# Reading a nanobody interface with PqqD, one variant at a time

The target is the pyrroloquinoline quinone biosynthesis protein PqqD from Calotrichaceae: MFNSMINHNCPRLVKGARLFWDDVRQQKFLLFPEGALVLNNTSWDILQLCDGRHTVTDIVGILSAEYSHPNIEPDVLKLLNKITERGFLYYDPSSI

The starting binder is a 118-residue nanobody: QVQLVESGGGLVQAGGSLRLSCAASRSGVSLAIMGWYRQAPGKQRELVADIFGNGFTRYADSVKGRFTIARDNAKNTAYLQMNSLKPEDTAVYYCNAISIKDPPRQLWGQGTQVTVSS

Predicted complex (target, then binder):
């Protein structure tokens, strides 16, 4: 569960985890040394914004507008929690 | 440059077995996924099996129960044990891997022929 302080932080993928489109398998992956996670389109779009330069609130706003879907926040938070629990995200402060 | 080096193909009678090997040409490379695809004459290339670095495996339905994929992460080597071979398994078998080096990339072997005679 995220609180209001996490919404002002900027999630960033750790250096050991990389997004990859696999044109052979036709799958979107988060790659890491011990394997890969298969990502759906929503998860892919969320993680592409996890660059340390977008707050969680920014990510929700951008994807809500892109999908024309005002209730994307639960999906964003669920994914960020899942990836954070695996150790693949850390959060920078939003200053600068 | 990392290359995948394949071995173990050949001619075998139906009901027989073969073991394919695929090794990275350099040590110290991290491969997130390794696997095999195959292509028979006049058909599209199809997944046979792959294996993730943590040991998770996937198989085509046509080979499930007959083929086993394994990997030795220390050697960056994958093995495909092919048992109860059928003429329908005749194809060129290509090793494939995903390197997670920056940037991540697909790697392909040159292929090895497997021919299963009746």
């Amino acid at each position: 569960m995220f609180n209001s302080m996490i919404n002002h932080n900027c999630p960033r993928l750790v250096k050991g985890a990389r997004l990859f489109w696999d044109d052979v398998r036709q799958q979107k992956f988060l790659l890491f040394p011990e394997g890969a996670l298969v990502l759906n389109n929503t998860s892919w779009d969320i993680l592409q914004l996890c660059d340390g330069r977008h707050t969680v609130t920014d990510i929700v706003g951008i994807l809500s507008a892109e999908y024309s879907h005002p209730n994307i926040e639960p999906d964003v938070l669920k994914l960020l929690n899942k990836i954070t629990e695996r150790g693949f995200l850390y959060y920078d402060p939003s200053s600068i | 440059q990392v290359q995948l080096v394949e071995s173990g193909g050949g001619l075998v009678q139906a009901g027989g077995s073969l073991r394919l090997s695929c090794a990275a040409s350099r040590s110290g490379v991290s491969l997130a996924i390794m696997g095999w695809y195959r292509q028979a004459p006049g058909k599209q290339r199809e997944l046979v099996a792959d294996i993730f670095g943590n040991g998770f495996t996937r198989y085509a339905d046509s080979v499930k129960g007959r083929f086993t994929i394994a990997r030795d992460n220390a050697k960056n080597t994958a093995y495909l044990q092919m048992n109860s071979l059928k003429p329908e398994d005749t194809a060129v078998y290509y090793c494939n891997a995903i390197s997670i080096k920056d940037p991540p990339r697909q790697l392909w072997g040159q292929g090895t022929q497997v021919t299963v005679s009746s």

The site spans target strands carrying hydrophobic F20, F29, L31 and F32 and charged R18 and D22, along with loops carrying V24, R25, P33 and E34. The nanobody meets it with all three CDR loops and part of its framework. Numbering is sequential along each chain, with no antibody scheme applied.

All structures and binding outcomes here are computed, not measured. Each variant is built on and compared with the template, the best design so far.

## Variant 1

Do the binder replacements A32L, G53A and I98V weaken the interaction with the target?

Prediction: Yes, greatly. In CDR3, I98 packs against target F20, D22, F29 and L31, while the shorter valine reaches only F20, plausibly leaving a hydrophobic patch underfilled. CDR1's L32 trades target G35 for L31, F32 and P33, and CDR2's A53 only grazes the target.

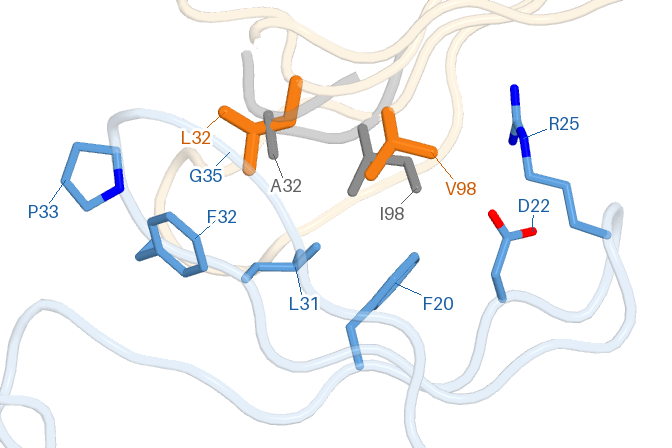
I98V and A32L near target F20, L31 and F32, with old side chains gray, new ones orange and target residues blue. These views use one predicted model apiece and draw its polar contacts as dashes; only those that persist from model to model count as bonds in the text.

## Variant 2

Are R58Q, N96D and P104Y together neutral for binding?

Prediction: No, they are highly detrimental. In the template, CDR2's R58 hydrogen-bonds to target Q27, while in CDR3, N96 hydrogen-bonds to target R25 and P104 rests on target R18, F20 and L31. The variant has no reliable modelled pose, so its contacts cannot explain the loss.

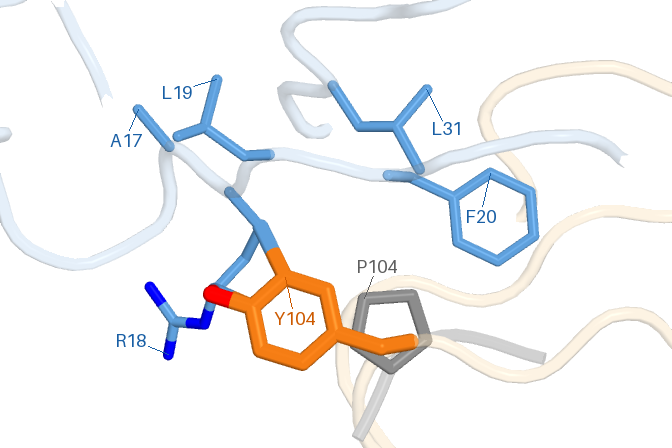
P104Y beside target R18, F20 and L31.

## Variant 3

Do I100L and K101S, both in CDR3, strengthen or weaken the complex?

Prediction: They strengthen it. L100 keeps isoleucine's packing on target L31, F32 and P33 and adds R18. K101 had no steady contact, whereas S101 makes a backbone hydrogen bond to target R18. Removing a positive charge near that arginine may also help. Both replacements enter the template.

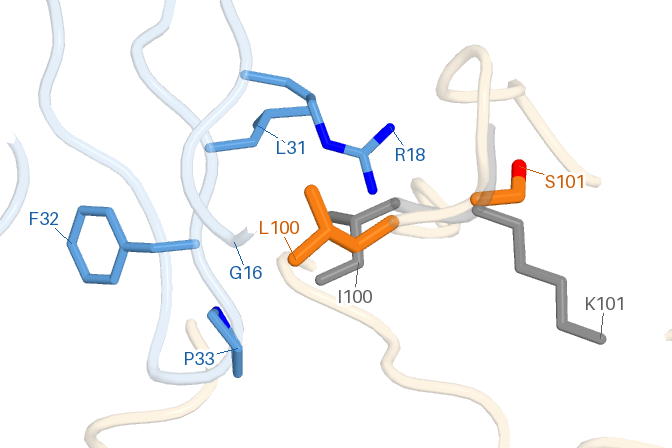
I100L and K101S beside target R18, L31, F32 and P33.

## Variant 4

Is the A32L, F52L and N54Q variant worth pursuing for binding?

Prediction: No, it binds worse. L32 adds contact with target F32, but in CDR2, L52 keeps only target F29, losing G35 and A36. Q54 lacks N54's backbone hydrogen bond to target E34. Binder I98 and P104 each lose a contact too, so the cost may be spread across the interface.

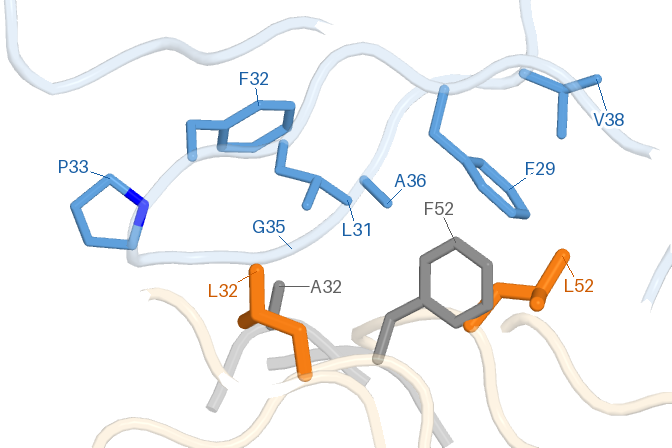
A32L and F52L near target F29, F32, G35 and A36.

## Variant 5

Do S30G, N54L and P104A weaken the interaction?

Prediction: Yes, severely, and no trustworthy pose emerges. CDR1's S30 only brushes target P33, but N54 and P104 both make definite contacts in the template. Glycine and the loss of a proline could loosen two loops, though that is only an inference.

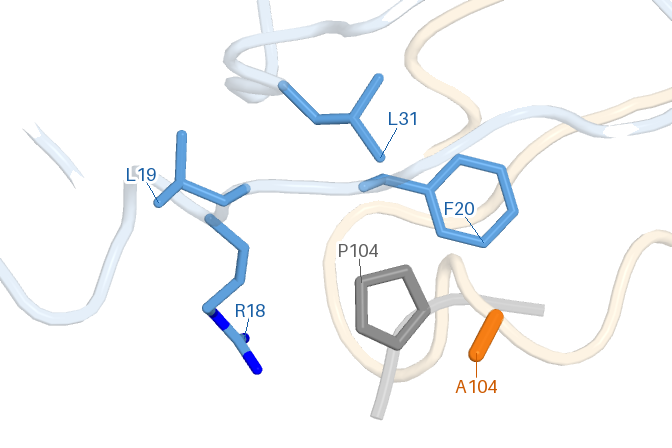
P104A laid onto the template's pose, near target R18, F20 and L31.

## Variant 6

Is the combination of A32T, N96D and Q106L neutral for binding?

Prediction: No, it's detrimental. D96 turns a hydrogen bond with target R25 into a salt bridge, but T32 loses target L31. In CDR3, L106 keeps target V24 while giving up F20 and the hydrogen bond to D22, which leucine's side chain cannot make. These losses may outweigh the new charge pair.

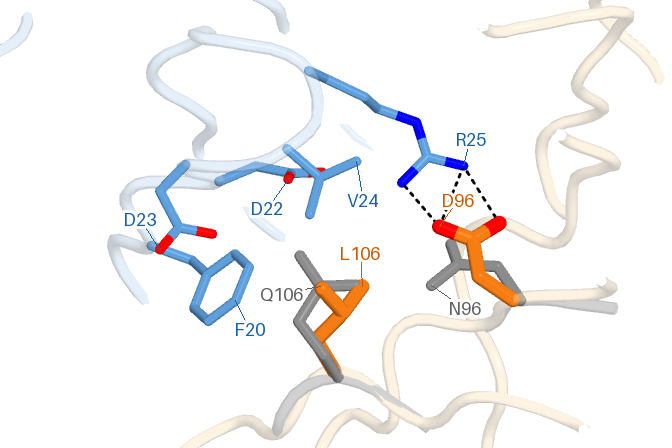
Q106L and N96D near target D22, V24 and R25.

## Variant 7

Do N54F, P104N and Q106R strengthen or weaken the complex?

Prediction: They weaken it sharply. The variant's placement is too uncertain to read contacts from. It alters both CDR3 residues flanking target F20, P104 and Q106, as well as the CDR2 residue bonded to target E34, so no single cause stands out.

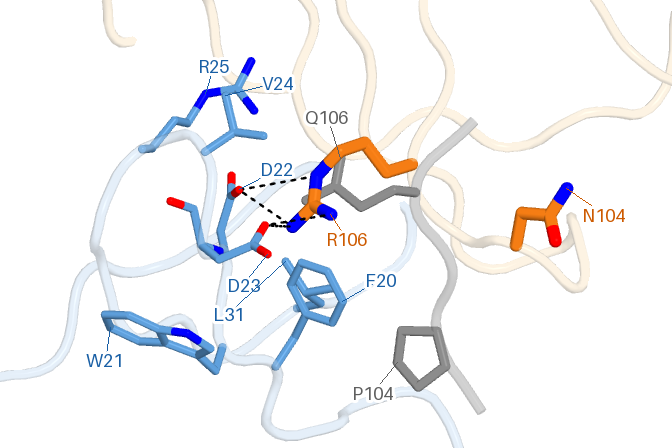
Q106R and P104N near target F20, D22 and V24.

## Variant 8

Is the F52I, N96S and L100I variant worth pursuing?

Prediction: No, it binds far worse. I52 gains a backbone hydrogen bond to target A36 but loses F29, and I100 loses target R18. S96 still bonds to target R25. CDR1 gains backbone bonds to target E34 and G35 as N54 loses its own, a rearrangement that apparently cannot offset the lost packing.

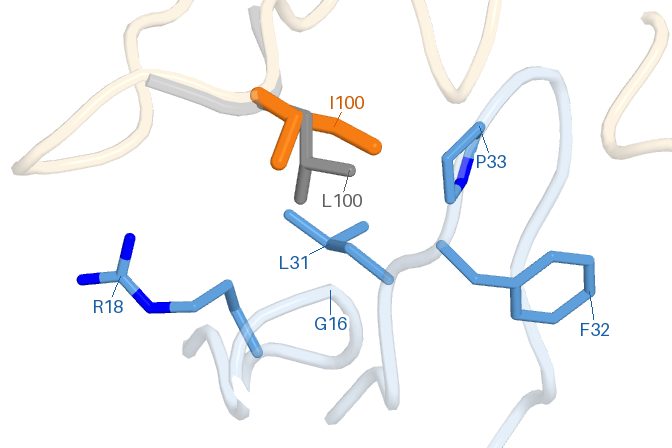
L100I beside target R18, L31, F32 and P33.

## Variant 9

Do A32L, I33R and L100I weaken the interaction?

Prediction: Yes, drastically, leaving no dependable pose. In the template, CDR1's I33 lies against target F29 and A36, a nonpolar surface likely to suit arginine poorly. The simultaneous changes at binder positions 32 and 100 leave the cause open.

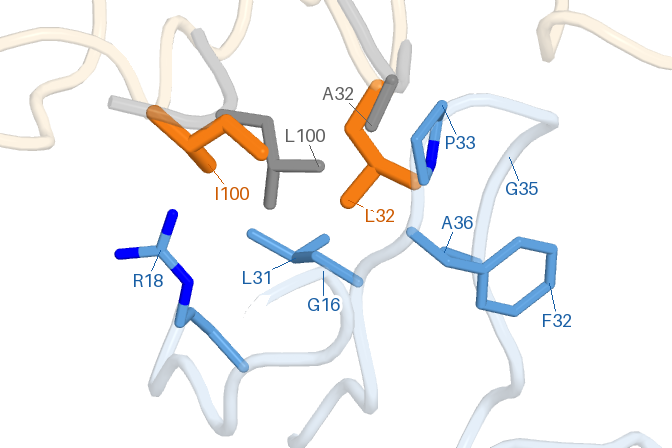
L100I and A32L laid onto the template's pose, near target R18, L31 and G35.

## Variant 10

Are A32S and I98L neutral as far as binding goes?

Prediction: No, they are detrimental. S32 swaps packing on target L31 and G35 for a hydrogen bond to the G35 backbone. L98 keeps target F20 and L31 but loses F29, and binder L100 slips off target R18. Leucine matches isoleucine in size, so branching may matter here.

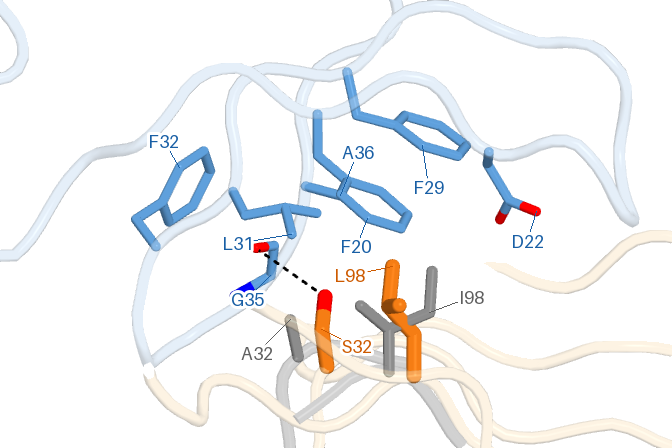
I98L and A32S near target F20, F29, L31 and G35.

## Variant 11

Do S30D, D102S and Q106Y strengthen or weaken the complex?

Prediction: They weaken it greatly. Yet D30 now packs on target P33, and Y106 extends glutamine's contacts with new hydrogen bonds to target D23 and V24. The evident loss is in CDR3, where D102's salt bridge to target R18 becomes a plain hydrogen bond from serine. That charge pair may matter more than the additions.

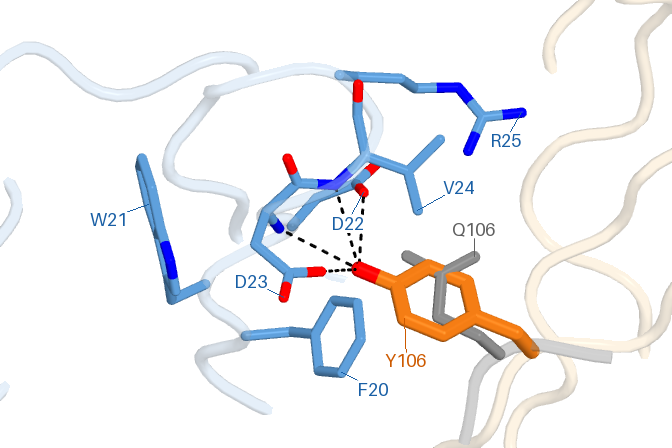
Q106Y beside target F20, D22, D23 and V24.

## Variant 12

Is the D50E, G53N and D102G variant worth pursuing?

Prediction: No, it binds much worse. In CDR2, E50 preserves the salt bridge to target R25, and N53 trades glycine's backbone bond with target E34 for bonds to the backbone of F32, P33 and G35. G102 holds target R18 only through a backbone hydrogen bond. That lost salt bridge is again a suspect, alongside thinner CDR1 packing on target G35 and A36.

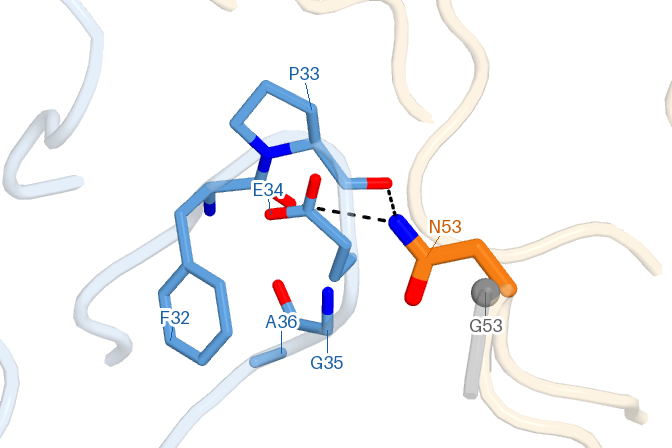
G53N beside target F32, P33, E34 and G35.

## Variant 13

Do I33M, N54W and S101T weaken the interaction?

Prediction: No, it is essentially unaffected. M33 keeps target F29 and A36 and adds R25, while T101 preserves the backbone bond to target R18. W54 exchanges its bond with target E34 for packing on F32, R86 and F88. CDR1 gains backbone bonds as binder F52 loses packing, so the changes may cancel. The template stays.

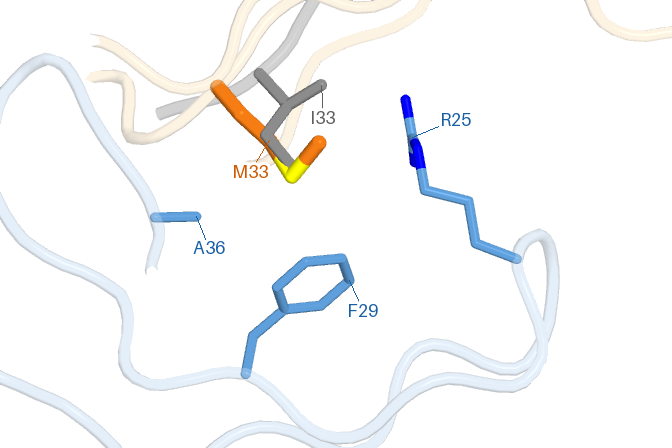
I33M beside target R25, F29 and A36.

## Variant 14

Are L31V, R58P and S99T together neutral for binding?

Prediction: No, they are beneficial. Binder L31 had no steady contact, but V31 and its CDR1 neighbour A32 now pair backbones with target E34 and G35. P58 gives up the hydrogen bond to target Q27 and removes a positive charge near target R25, against which binder D50 now also packs. CDR3's position 99 still makes no steady contact.

Similar backbone bonds appear in variants 8 and 13 without a gain, so relief of charge repulsion may contribute. All three replacements join the template.

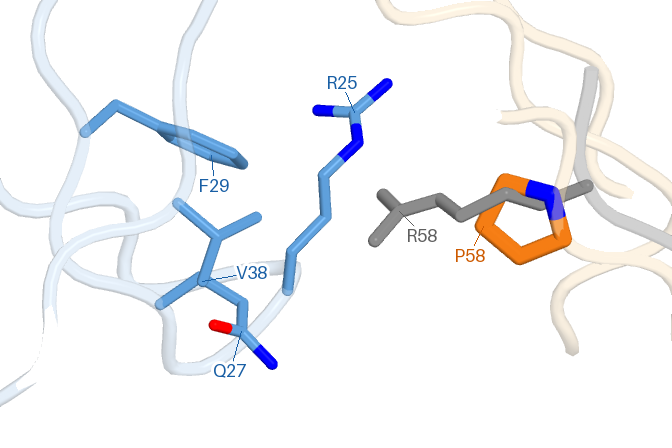
R58P near target R25, Q27 and F29.

## Variant 15

Do the binder replacements G35S, I98R and Q106A strengthen or weaken the complex?

Prediction: They weaken it severely, and no convincing pose is found. Arginine would bring charge to I98's place against target F20 and L31, and alanine cannot reproduce Q106's hydrogen bonds to target D22 and R25. Either could hurt. Binder G35, in CDR1, only skims target R25 in the template.

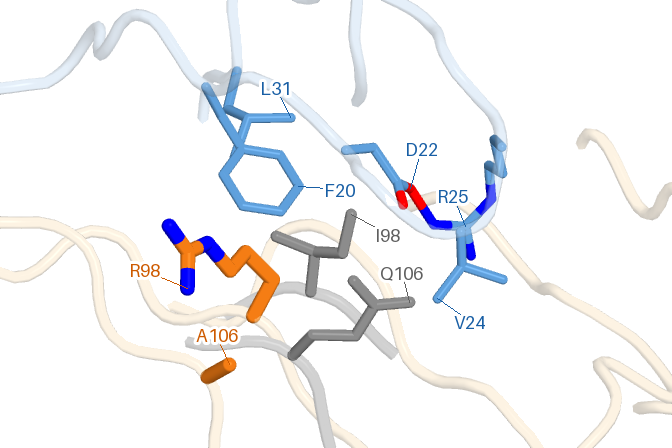
I98R and Q106A near target F20, D22, R25 and L31.

## Variant 16

Is the CDR2 variant F52L, N54A and F56L worth pursuing?

Prediction: Yes, it binds better. L52 retains target F29 and the backbone bond to A36 while shedding R25 and V38. Neither A54 nor L56 makes steady contact, much like the residues they replace. Framework N73 gains a hydrogen bond to target E34, but the contacts explain little of the improvement. F52L also appears in the poorer variant 4, so context seems important. All three are carried forward.

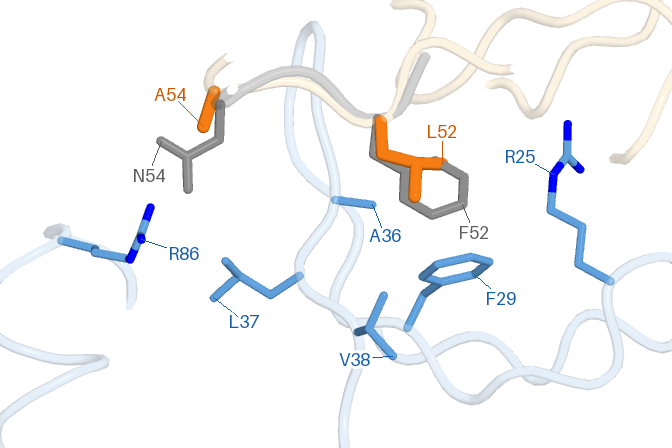
F52L and N54A near target F29, A36 and V38.

## Variant 17

Do I33W, D50I and S101W weaken the interaction?

Prediction: Yes, by a wide margin, with the binder's position left unresolved. Isoleucine cannot form D50's salt bridge to target R25. Tryptophans might also crowd the spaces where I33 meets target F29, L31 and A36 and where S101 meets target R18.

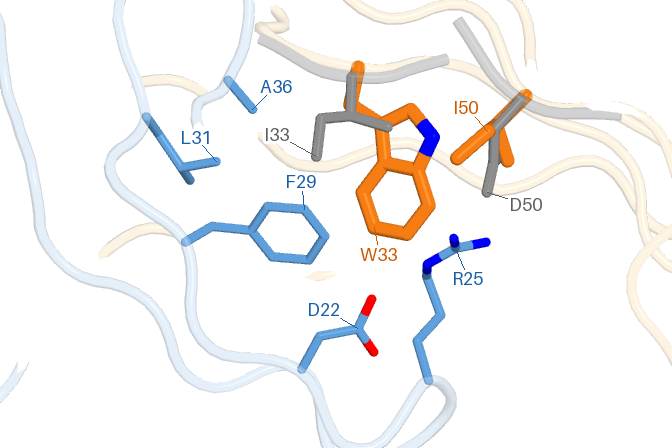
I33W and D50I near target R25, F29 and A36.

## Variant 18

Are L52F and P104N neutral for binding?

Prediction: No, they are very detrimental. F52 regains target R25 and V38, but N104 only grazes target F20, where proline packed on R18, F20 and L31. Binder P103 picks up some of that packing, yet D102 loses its salt bridge and Q106 its bond to target R25. This suggests P104 helps shape CDR3, although it is never replaced alone.

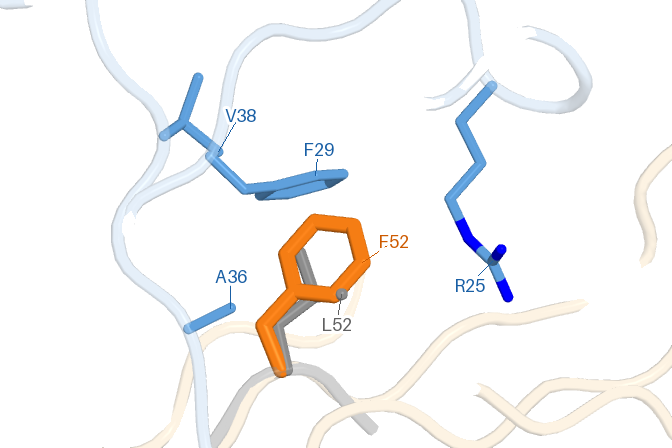
L52F beside target R25, F29, A36 and V38.

## Variant 19

Do D50Y and Q106W strengthen or weaken the complex?

Prediction: They weaken it greatly. Y50 still packs on target R25 and gains a hydrogen bond to Q27, but the salt bridge is gone. W106 covers target F20, D22, V24 and R25 without glutamine's hydrogen bonds, and framework W108 loses target V24. Aromatic bulk seems a poor substitute for these polar pairings.

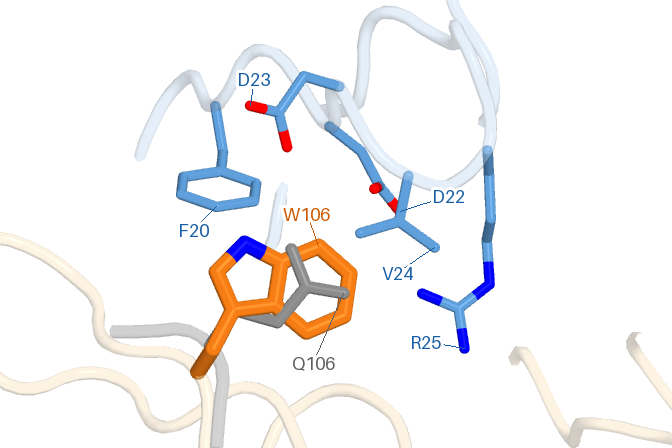
Q106W beside target F20, D22, V24 and R25.

## What this target wants

The best design overall is variant 16: QVQLVESGGGLVQAGGSLRLSCAASRSGVSVAIMGWYRQAPGKQRELVADILGAGLTPYADSVKGRFTIARDNAKNTAYLQMNSLKPEDTAVYYCNAITLSDPPRQLWGQGTQVTVSS

It carries L31V, F52L, N54A, F56L, R58P, S99T, I100L and K101S. It is predicted to bind far better than the start, with a confidently modelled interface.

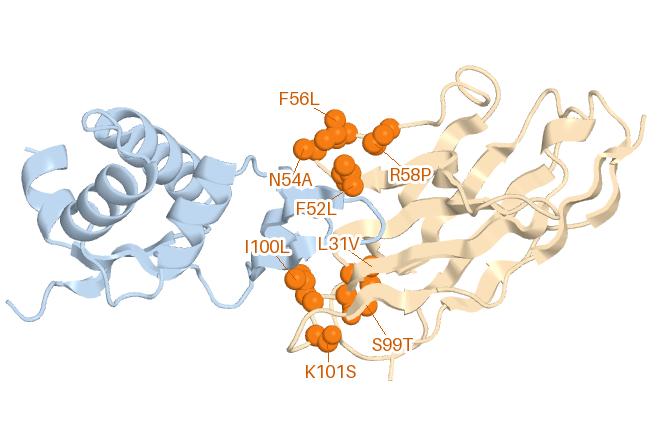
The final complex, with the target pale blue, the binder pale orange and side chains that differ from the start as orange spheres.

The predictions favor moderately sized nonpolar side chains over the target's hydrophobic strands. Binder I98, L100 and P104 cover target F20, L31 and F32, while I33 and L52 meet target F29. Binder V31, a small A32 and L52 pair their backbones with target E34, G35 and A36.

Around this core, they favor matched polar partners: binder D50 and N96 for target R25, S101 and D102 for target R18, and Q106 for target D22 and R25. Binder positions 58 and 101, near those arginines, appear better without positive charge.

They argue against replacing I98 or P104, enlarging A32, putting arginine on the hydrophobic patch, removing the acid at 50 or 102, and exchanging Q106 for bulk. Because every variant combines replacements, these position-by-position preferences remain inferences.